The target is a MoaD/ThiS family protein from Actinomycetota.

Target sequence: MARVSVKLPVGMTTADGRREVECDAATVGEALEQAVVVEPRLKPRIFRDDGRMWAGVFLNGRNINAREGLATVLEDGDTMKVVPPISGG

Starting binder: SEEIRKKAEEYVEEAKELEEMNGGENTFPITRKRLAGFLEELADEPGPSPEVFRLLRDIRKVKSPEELKKFFKKYENNKYVKVFKELMQ

Co-folded model of the target and the binder:
Amino acid sequence: MARVSVKLPVGMTTADGRREVECDAATVGEALEQAVVVEPRLKPRIFRDDGRMWAGVFLNGRNINAREGLATVLEDGDTMKVVPPISGG
Amino acid sequence: SEEIRKKAEEYVEEAKELEEMNGGENTFPITRKRLAGFLEELADEPGPSPEVFRLLRDIRKVKSPEELKKFFKKYENNKYVKVFKELMQ
Repeated sequence: MARVSVKLPVGMTTADGRREVECDAATVGEALEQAVVVEPRLKPRIFRDDGRMWAGVFLNGRNINAREGLATVLEDGDTMKVVPPISGG
Repeated sequence: SEEIRKKAEEYVEEAKELEEMNGGENTFPITRKRLAGFLEELADEPGPSPEVFRLLRDIRKVKSPEELKKFFKKYENNKYVKVFKELMQ
């Protein structure tokens, strides 16, 4: 388990005005699931209806596709960023 | 102001991440969408400048790379447009 922050897509804030959600998670996938619980508006930004991820996810500035994707292991103080695709408009 | 620059930096950073996700292509739709998003956030703040609404109206009409160049030329001395363009370089 690691304490990490999940930055919201640019232009989105939580109901209390924060730009990120703090999570305790072992992997990127777990952190995204927790972030969706805290901020449900994230779910369609990250996942399609069939559960496929269509957003880009960056861990400490690097795309998780260059690592283990959703299984990528987190460390304390890691920062994640969700980048929705532009095609979904 | 420094606050405006910081917001622009967030949108430009996402533009660069989107370009990476698309293999360095689709620069026009990415730039247009991120510039529009930046202006939308400024328009949503309390007491927005009327010029933000004019910019937003005009950027929403841009449908091609050539029209985007004309937009940047028209507003080359506008503080919001100038800072965004400088950061995209």

Every structure and outcome here is a model's prediction, untested by experiment.

## Step 1: E14L

Problem: If the E14L variant were built, would it be expected to outbind the starting design?

Solution: Probably not; it would fall short. Leucine removes a negative charge from the binder's first helix, but neither version settles convincingly on the target, so contacts cannot explain the decline.

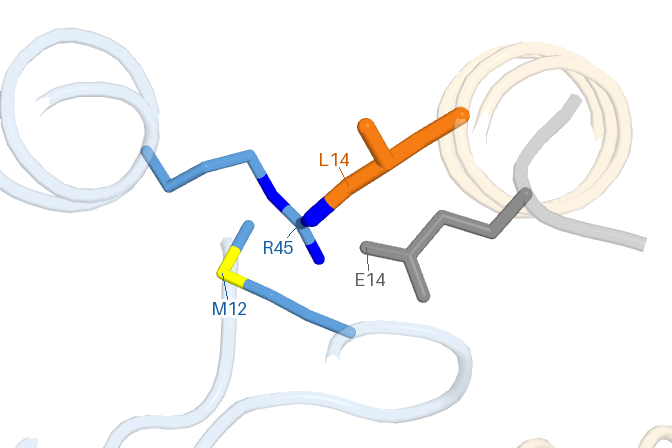
E14L near target Met12 and Arg45, with the old binder overlaid on the new pose, the old side chain gray, the new one orange and target residues blue. Only one of the repeated predictions is pictured each time, with dashes for its possible hydrogen bonds; a bond that most other predictions lack is treated as absent in the text.

## Step 2: E17F and L18S

Problem: Is tighter or looser binding predicted after E17F and L18S?

Solution: Looser. The first helix gains an aromatic ring and loses a neighboring leucine. The binder's placement remains uncertain, and neither mutation can be blamed alone.

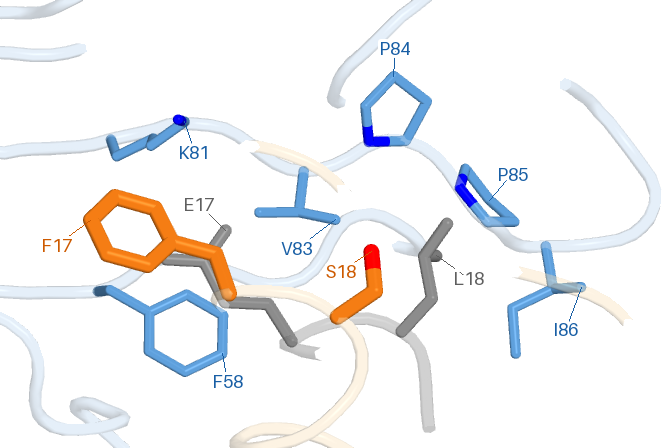
E17F and L18S with target Phe58, Lys81, Val83 and Ile86.

## Step 3: E10Y and I30M

Problem: In predicted binding, is the E10Y, I30M variant an improvement or a regression?

Solution: A regression. Tyrosine replaces an acid in the first helix, and flexible methionine replaces branched isoleucine in the second. There is still no dependable pose to interpret.

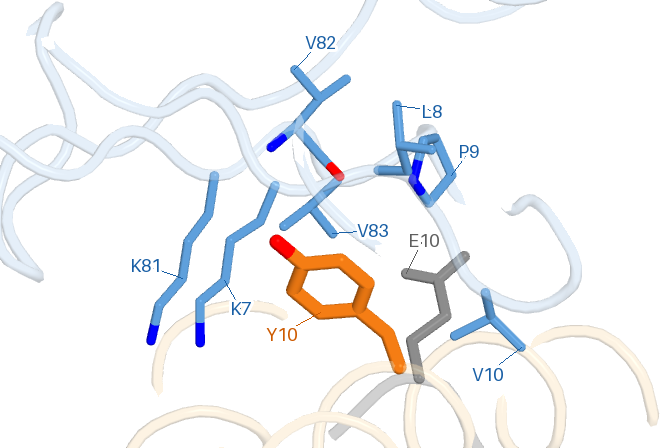
E10Y near target Lys7, Pro9, Val10 and Lys81, with the old binder overlaid on the new pose.

## Step 4: V52I

Problem: Would V52I be expected to mature affinity?

Solution: No, predicted affinity stays about flat. One extra carbon in the third helix leaves the pose unresolved, and the starting design remains the best so far.

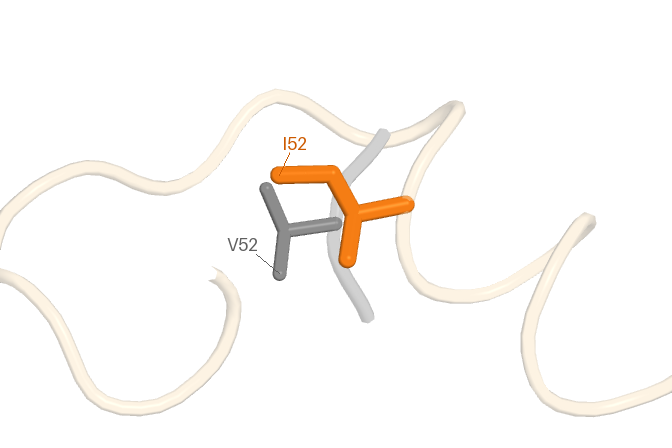
V52I, with no target residue close enough to draw.

## Step 5: E17L

Problem: Would an E17L variant be expected to beat the best design so far at binding?

Solution: Most likely yes, by a wide margin. The binder now takes a defined pose, with Leu17 of its first helix resting on target Phe58 and Val83. These strand residues offer a hydrophobic patch, which plausibly welcomes leucine where a charged glutamate would be costly to bury. E17L is carried forward.

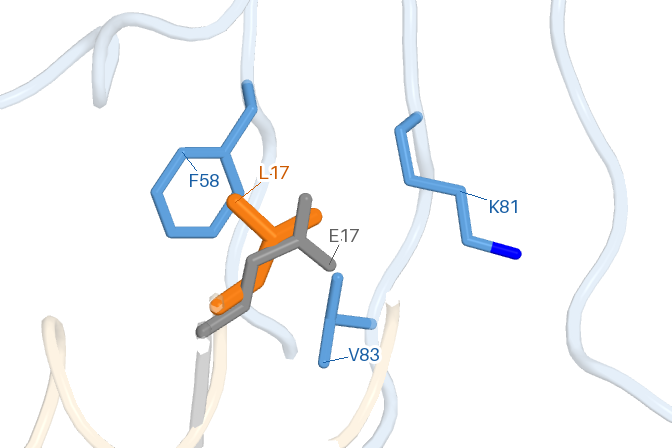
E17L with target Phe58, Lys81 and Val83.

## Step 6: E10P and I30Q

Problem: Should we expect tighter or looser binding after E10P and I30Q?

Solution: Much looser, by prediction. Binder Glu10 lies against target Arg19 and forms a salt bridge with it, whereas Pro10 only grazes target Val10. Gln30 keeps isoleucine's contact with target Ile86, but binder Met21 loses target Val83. Proline may disturb the helix, and glutamine brings a polar group to a hydrophobic contact; either could contribute.

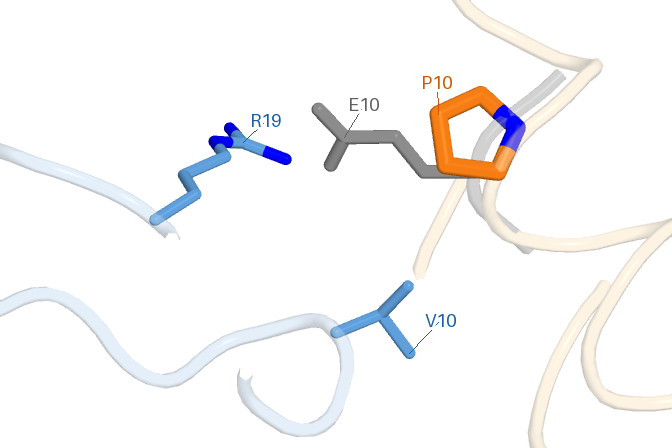
E10P with target Val10 and Arg19.

## Step 7: L18F and E20V

Problem: Do L18F and E20V together improve or set back modelled binding?

Solution: They set it back severely. Binder Phe18 meets target Val83 and Ile86, as leucine does, and Val20 presses against target Phe58, which glutamate only brushes. The contacts do not explain the loss, though a rigid ring may fit position 18 poorly.

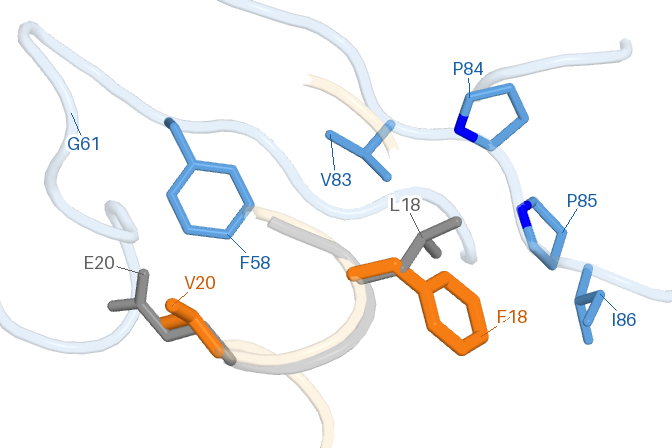
L18F and E20V with target Phe58, Val83 and Ile86.

## Step 8: K33M

Problem: Would K33M count as an affinity-maturing mutation in the model?

Solution: No, it erodes predicted affinity. In the second helix, Lys33 lies against target Ile86 and hydrogen-bonds to the backbone of target Ser87. Methionine keeps the packing but cannot donate that bond, which may account for some of the decline.

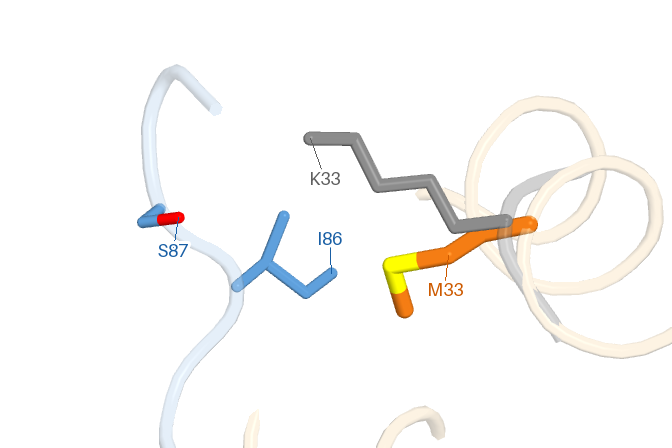
K33M with target Ile86 and Ser87.

## Step 9: L17W

Problem: If built, would the L17W variant be expected to outbind the best design so far?

Solution: Probably not; it would fall far short. Tryptophan retains target Phe58 and Val83 and also reaches Ala55, Gly56 and Pro85, but the binder sits differently. The bulky ring apparently cannot be accommodated in the arrangement that leucine supports.

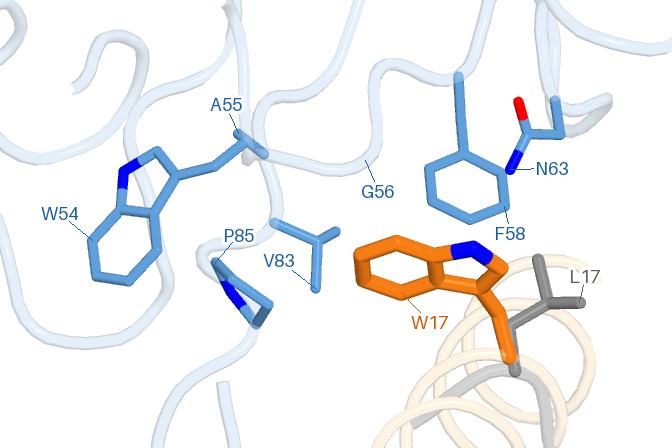
L17W with target Ala55, Gly56, Phe58, Val83 and Pro85, with the old binder overlaid on the new pose.

## Step 10: E20L

Problem: Does the model predict tighter or looser binding after E20L?

Solution: Looser. Binder Glu20 skims target Phe58, while Leu20 makes no lasting contact. The position seems to lie at the rim, where a hydrophobic side chain has little to bury itself against.

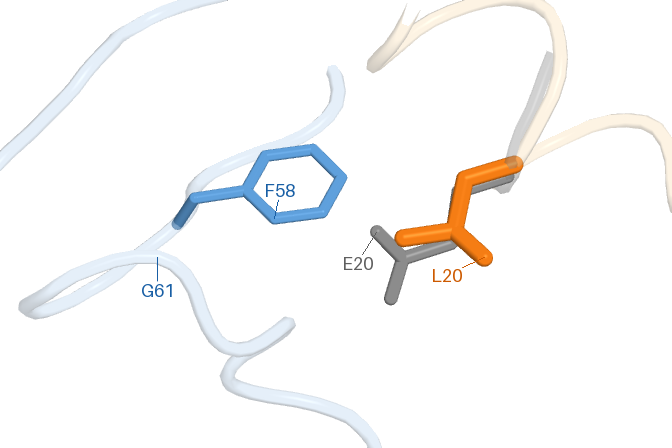
E20L with target Phe58 and Gly61.

## Step 11: I30F and E41D

Problem: For predicted binding, is the I30F, E41D variant an improvement or a regression?

Solution: A large regression. Both positions are in the second helix, where Ile30 contacts target Ile86 and Glu41 forms a salt bridge with target Arg19. The variant has no reliable pose. Phenylalanine could be too bulky, aspartate too short, or both.

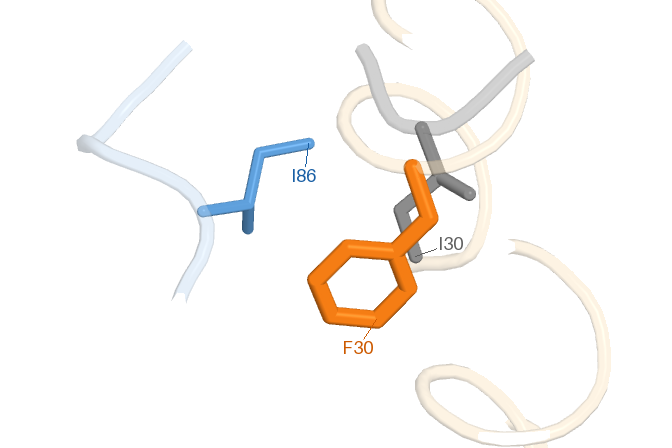
I30F with target Ile86.

## Step 12: E14N and L18V

Problem: Are E14N and L18V expected to mature affinity?

Solution: No, predicted affinity drops sharply, and the pose becomes uncertain. Binder Glu14 nestles against target Pro9, Val10 and Lys81, hydrogen-bonding to the Val10 backbone and forming a salt bridge with Lys81. Asparagine lacks its charge and reach. Valine, meanwhile, may be too short to replace Leu18 against target Val83 and Ile86, so the cause is ambiguous.

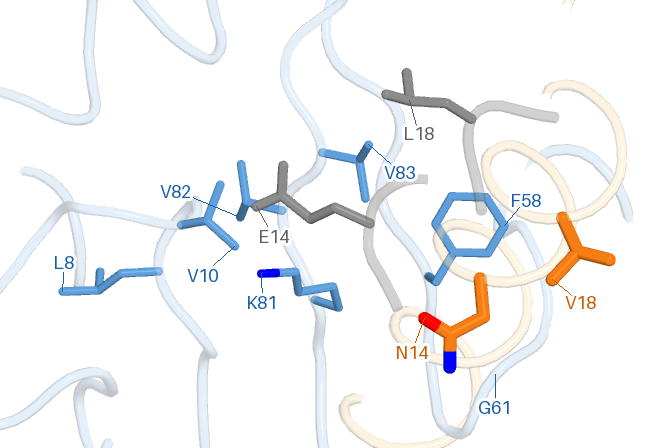
E14N and L18V, overlaid on the earlier design's pose, with target Val10, Phe58, Lys81 and Val83.

## Step 13: E14S and E20L

Problem: Would a variant with E14S and E20L be expected to bind better than the best design so far?

Solution: Probably not; it would fall far behind, and the model can no longer place it with confidence. E20L alone does less harm, which implicates E14S. A small, neutral serine is unlikely to bridge the target's Val10 backbone and Lys81 as glutamate does.

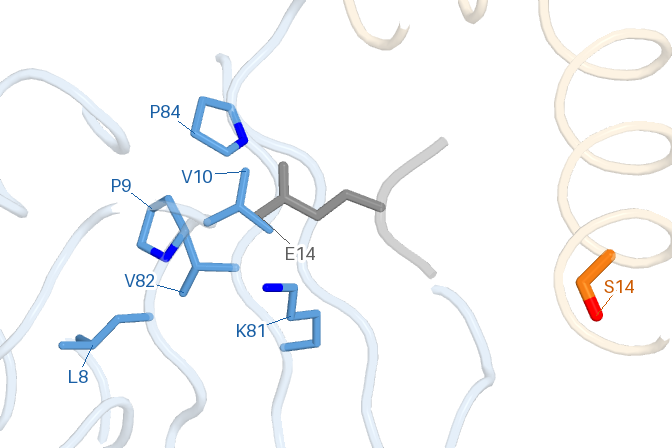
E14S, overlaid on the earlier design's pose, with target Pro9, Val10 and Lys81.

## Step 14: L18H

Problem: Tighter or looser predicted binding after L18H?

Solution: Far looser. Histidine keeps leucine's partners, target Val83 and Ile86, and adds Pro85, while binder Glu14 trades target Pro9 for Val83. A polar ring probably suits this hydrophobic surface poorly, even though it touches more of it.

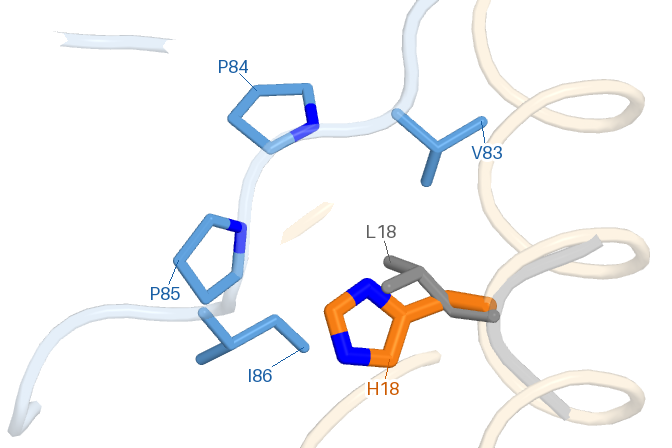
L18H with target Val83, Pro84, Pro85 and Ile86.

## Step 15: L18M and E41Y

Problem: Are L18M and E41Y a gain or a loss for modelled binding?

Solution: A large loss. Binder Met18 still meets target Val83 and Ile86, but Tyr41 gives up the salt bridge to target Arg19 and finds no stable partner.

Other contacts shift too. Binder Glu10 stops packing against Arg19, Glu13 loses its salt bridge to target Lys7, Glu14 trades target Pro9 for Pro84, and Lys33 gains a hydrogen bond to the target's Pro85 backbone. Weaker charge pairing is plausible, but methionine may share the blame.

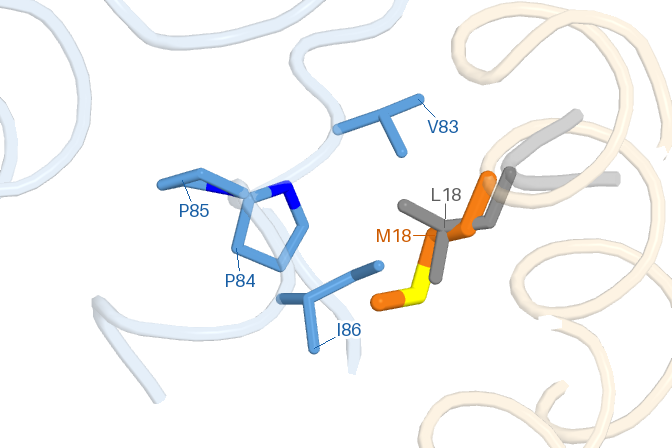
L18M with target Val83, Pro84, Pro85 and Ile86.

## Step 16: N26R and K33H

Problem: Would N26R and K33H be predicted to mature affinity?

Solution: Yes, they raise predicted affinity, and both are kept. Binder position 26, in a loop, has no persistent target contact before or after. His33 stays against target Ile86 without lysine's bond to Ser87, so that bond is dispensable here. Binder Arg34 gains a hydrogen bond to the target's Pro84 backbone, which may compensate, though neither mutation can be credited alone.

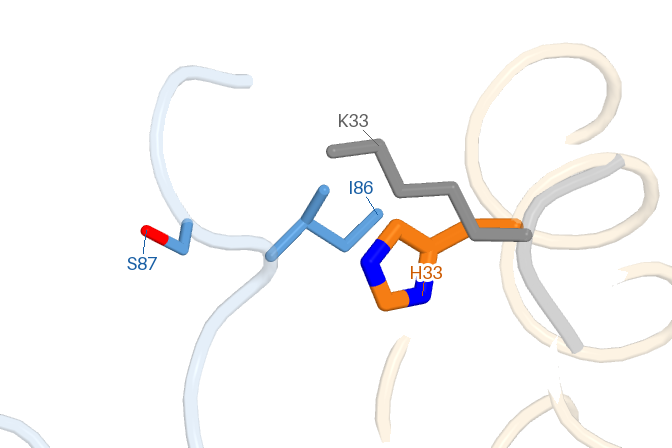
K33H with target Ile86 and Ser87.

## Step 17: R34Y and L87A

Problem: If built, would the R34Y, L87A variant be expected to outbind the best design so far?

Solution: Most likely, yes, and both mutations are carried forward. In the second helix, Tyr34 exchanges arginine's bond to target Pro84 for packing against target Val10, a reasonable hydrophobic partner for its ring. Binder Glu14 gains target Val83, while Glu13 loses its salt bridge to target Lys7. Position 87, in the fifth helix, has no consistent target contact either way, making tyrosine the likelier contributor, although it is not tried alone.

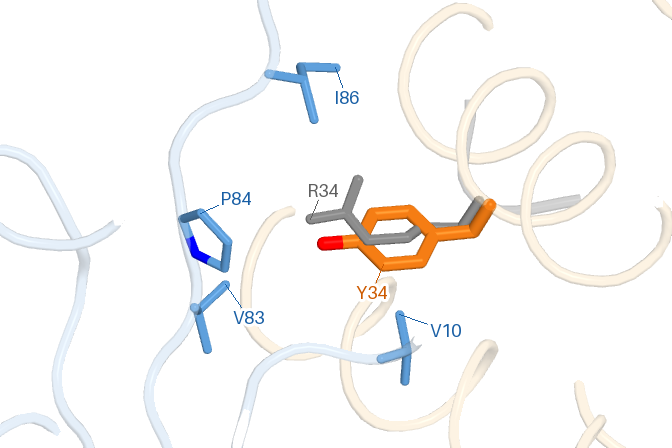
R34Y with target Val10, Val83, Pro84 and Ile86.

## Step 18: E20D and M21A

Problem: Is binding expected to tighten or loosen with E20D and M21A?

Solution: To loosen. Binder Asp20 grazes target Phe58 just as glutamate does. Met21, however, covers target Gly56, Phe58 and Val83, whereas alanine only brushes Phe58 and Asn63. Lost hydrophobic coverage is the likelier explanation, though the mutations come together.

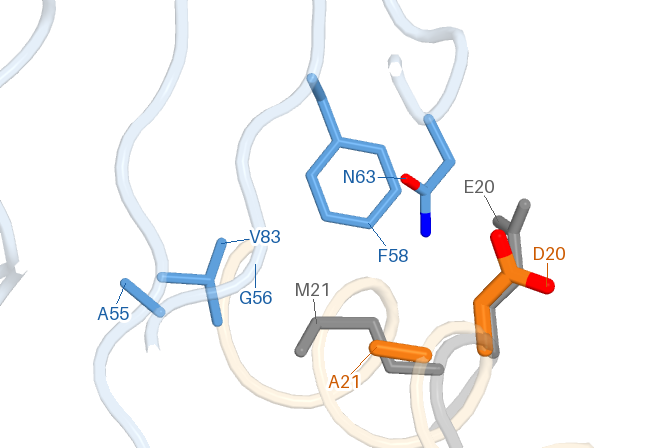
M21A and E20D with target Gly56, Phe58, Asn63 and Val83.

## Step 19: E10D and E19I

Problem: In predicted binding, is the E10D, E19I variant an improvement or a regression?

Solution: Neither; it performs about on par and is not kept. The shorter Asp10 loses the packing and salt bridge with target Arg19 and only skims target Val10. Binder position 19 has no regular target contact with either side chain. The Glu10 bridge may therefore be expendable, unless E19I offsets its loss.

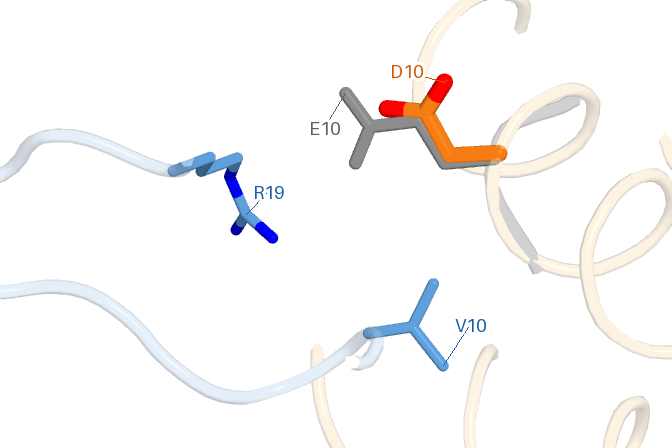
E10D with target Val10 and Arg19.

## What this target favors

The best design overall comes from step 17 and carries E17L, N26R, K33H, R34Y and L87A. It has a confidently modelled interface and is predicted to bind far better than the start.

Final binder: SEEIRKKAEEYVEEAKLLEEMNGGERTFPITRHYLAGFLEELADEPGPSPEVFRLLRDIRKVKSPEELKKFFKKYENNKYVKVFKEAMQ

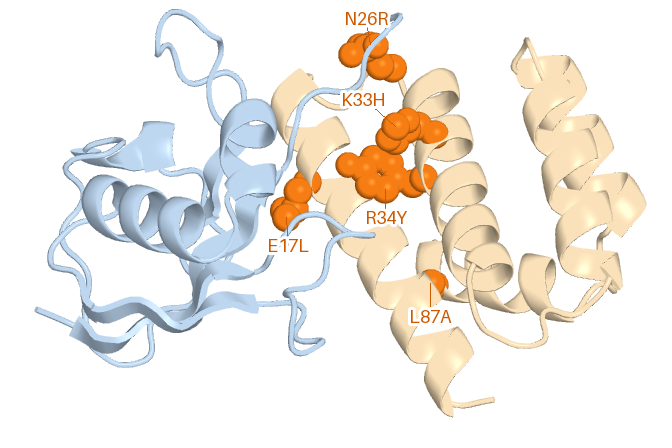
The final complex, with the target pale blue, the binder pale orange and side chains that differ from the start as orange spheres.

The predictions favor medium-sized aliphatic side chains along one face of the binder's first helix. Leu17, Leu18 and Met21 all meet target Val83, with Leu17 and Met21 also covering Phe58 and Leu18 reaching Ile86. Leucine at 17 gives the largest gain, and every variant that replaces Leu18 fares worse, although only histidine is tried alone.

Beside this patch, the model favors glutamate at binder position 14, long and charged enough to engage both target Lys81 and the Val10 backbone. Binder Glu10 and Glu41 pair with target Arg19, with less evidence that Glu10 is needed. Binder Tyr11 and Tyr34 rest on target Val10, and Tyr11 also hydrogen-bonds to the target's Gly11 backbone. In this final model, binder Arg26 joins His33 against target Ile86.

The predictions argue against glutamate or tryptophan at binder position 17, a polar ring at 18, leucine at 20 and methionine at 33. With less certainty, they discourage shrinking Glu14 or Met21 and replacing Ile30 or Glu41. They favor side chains that match the surface in size and polarity over ones that simply touch more of it.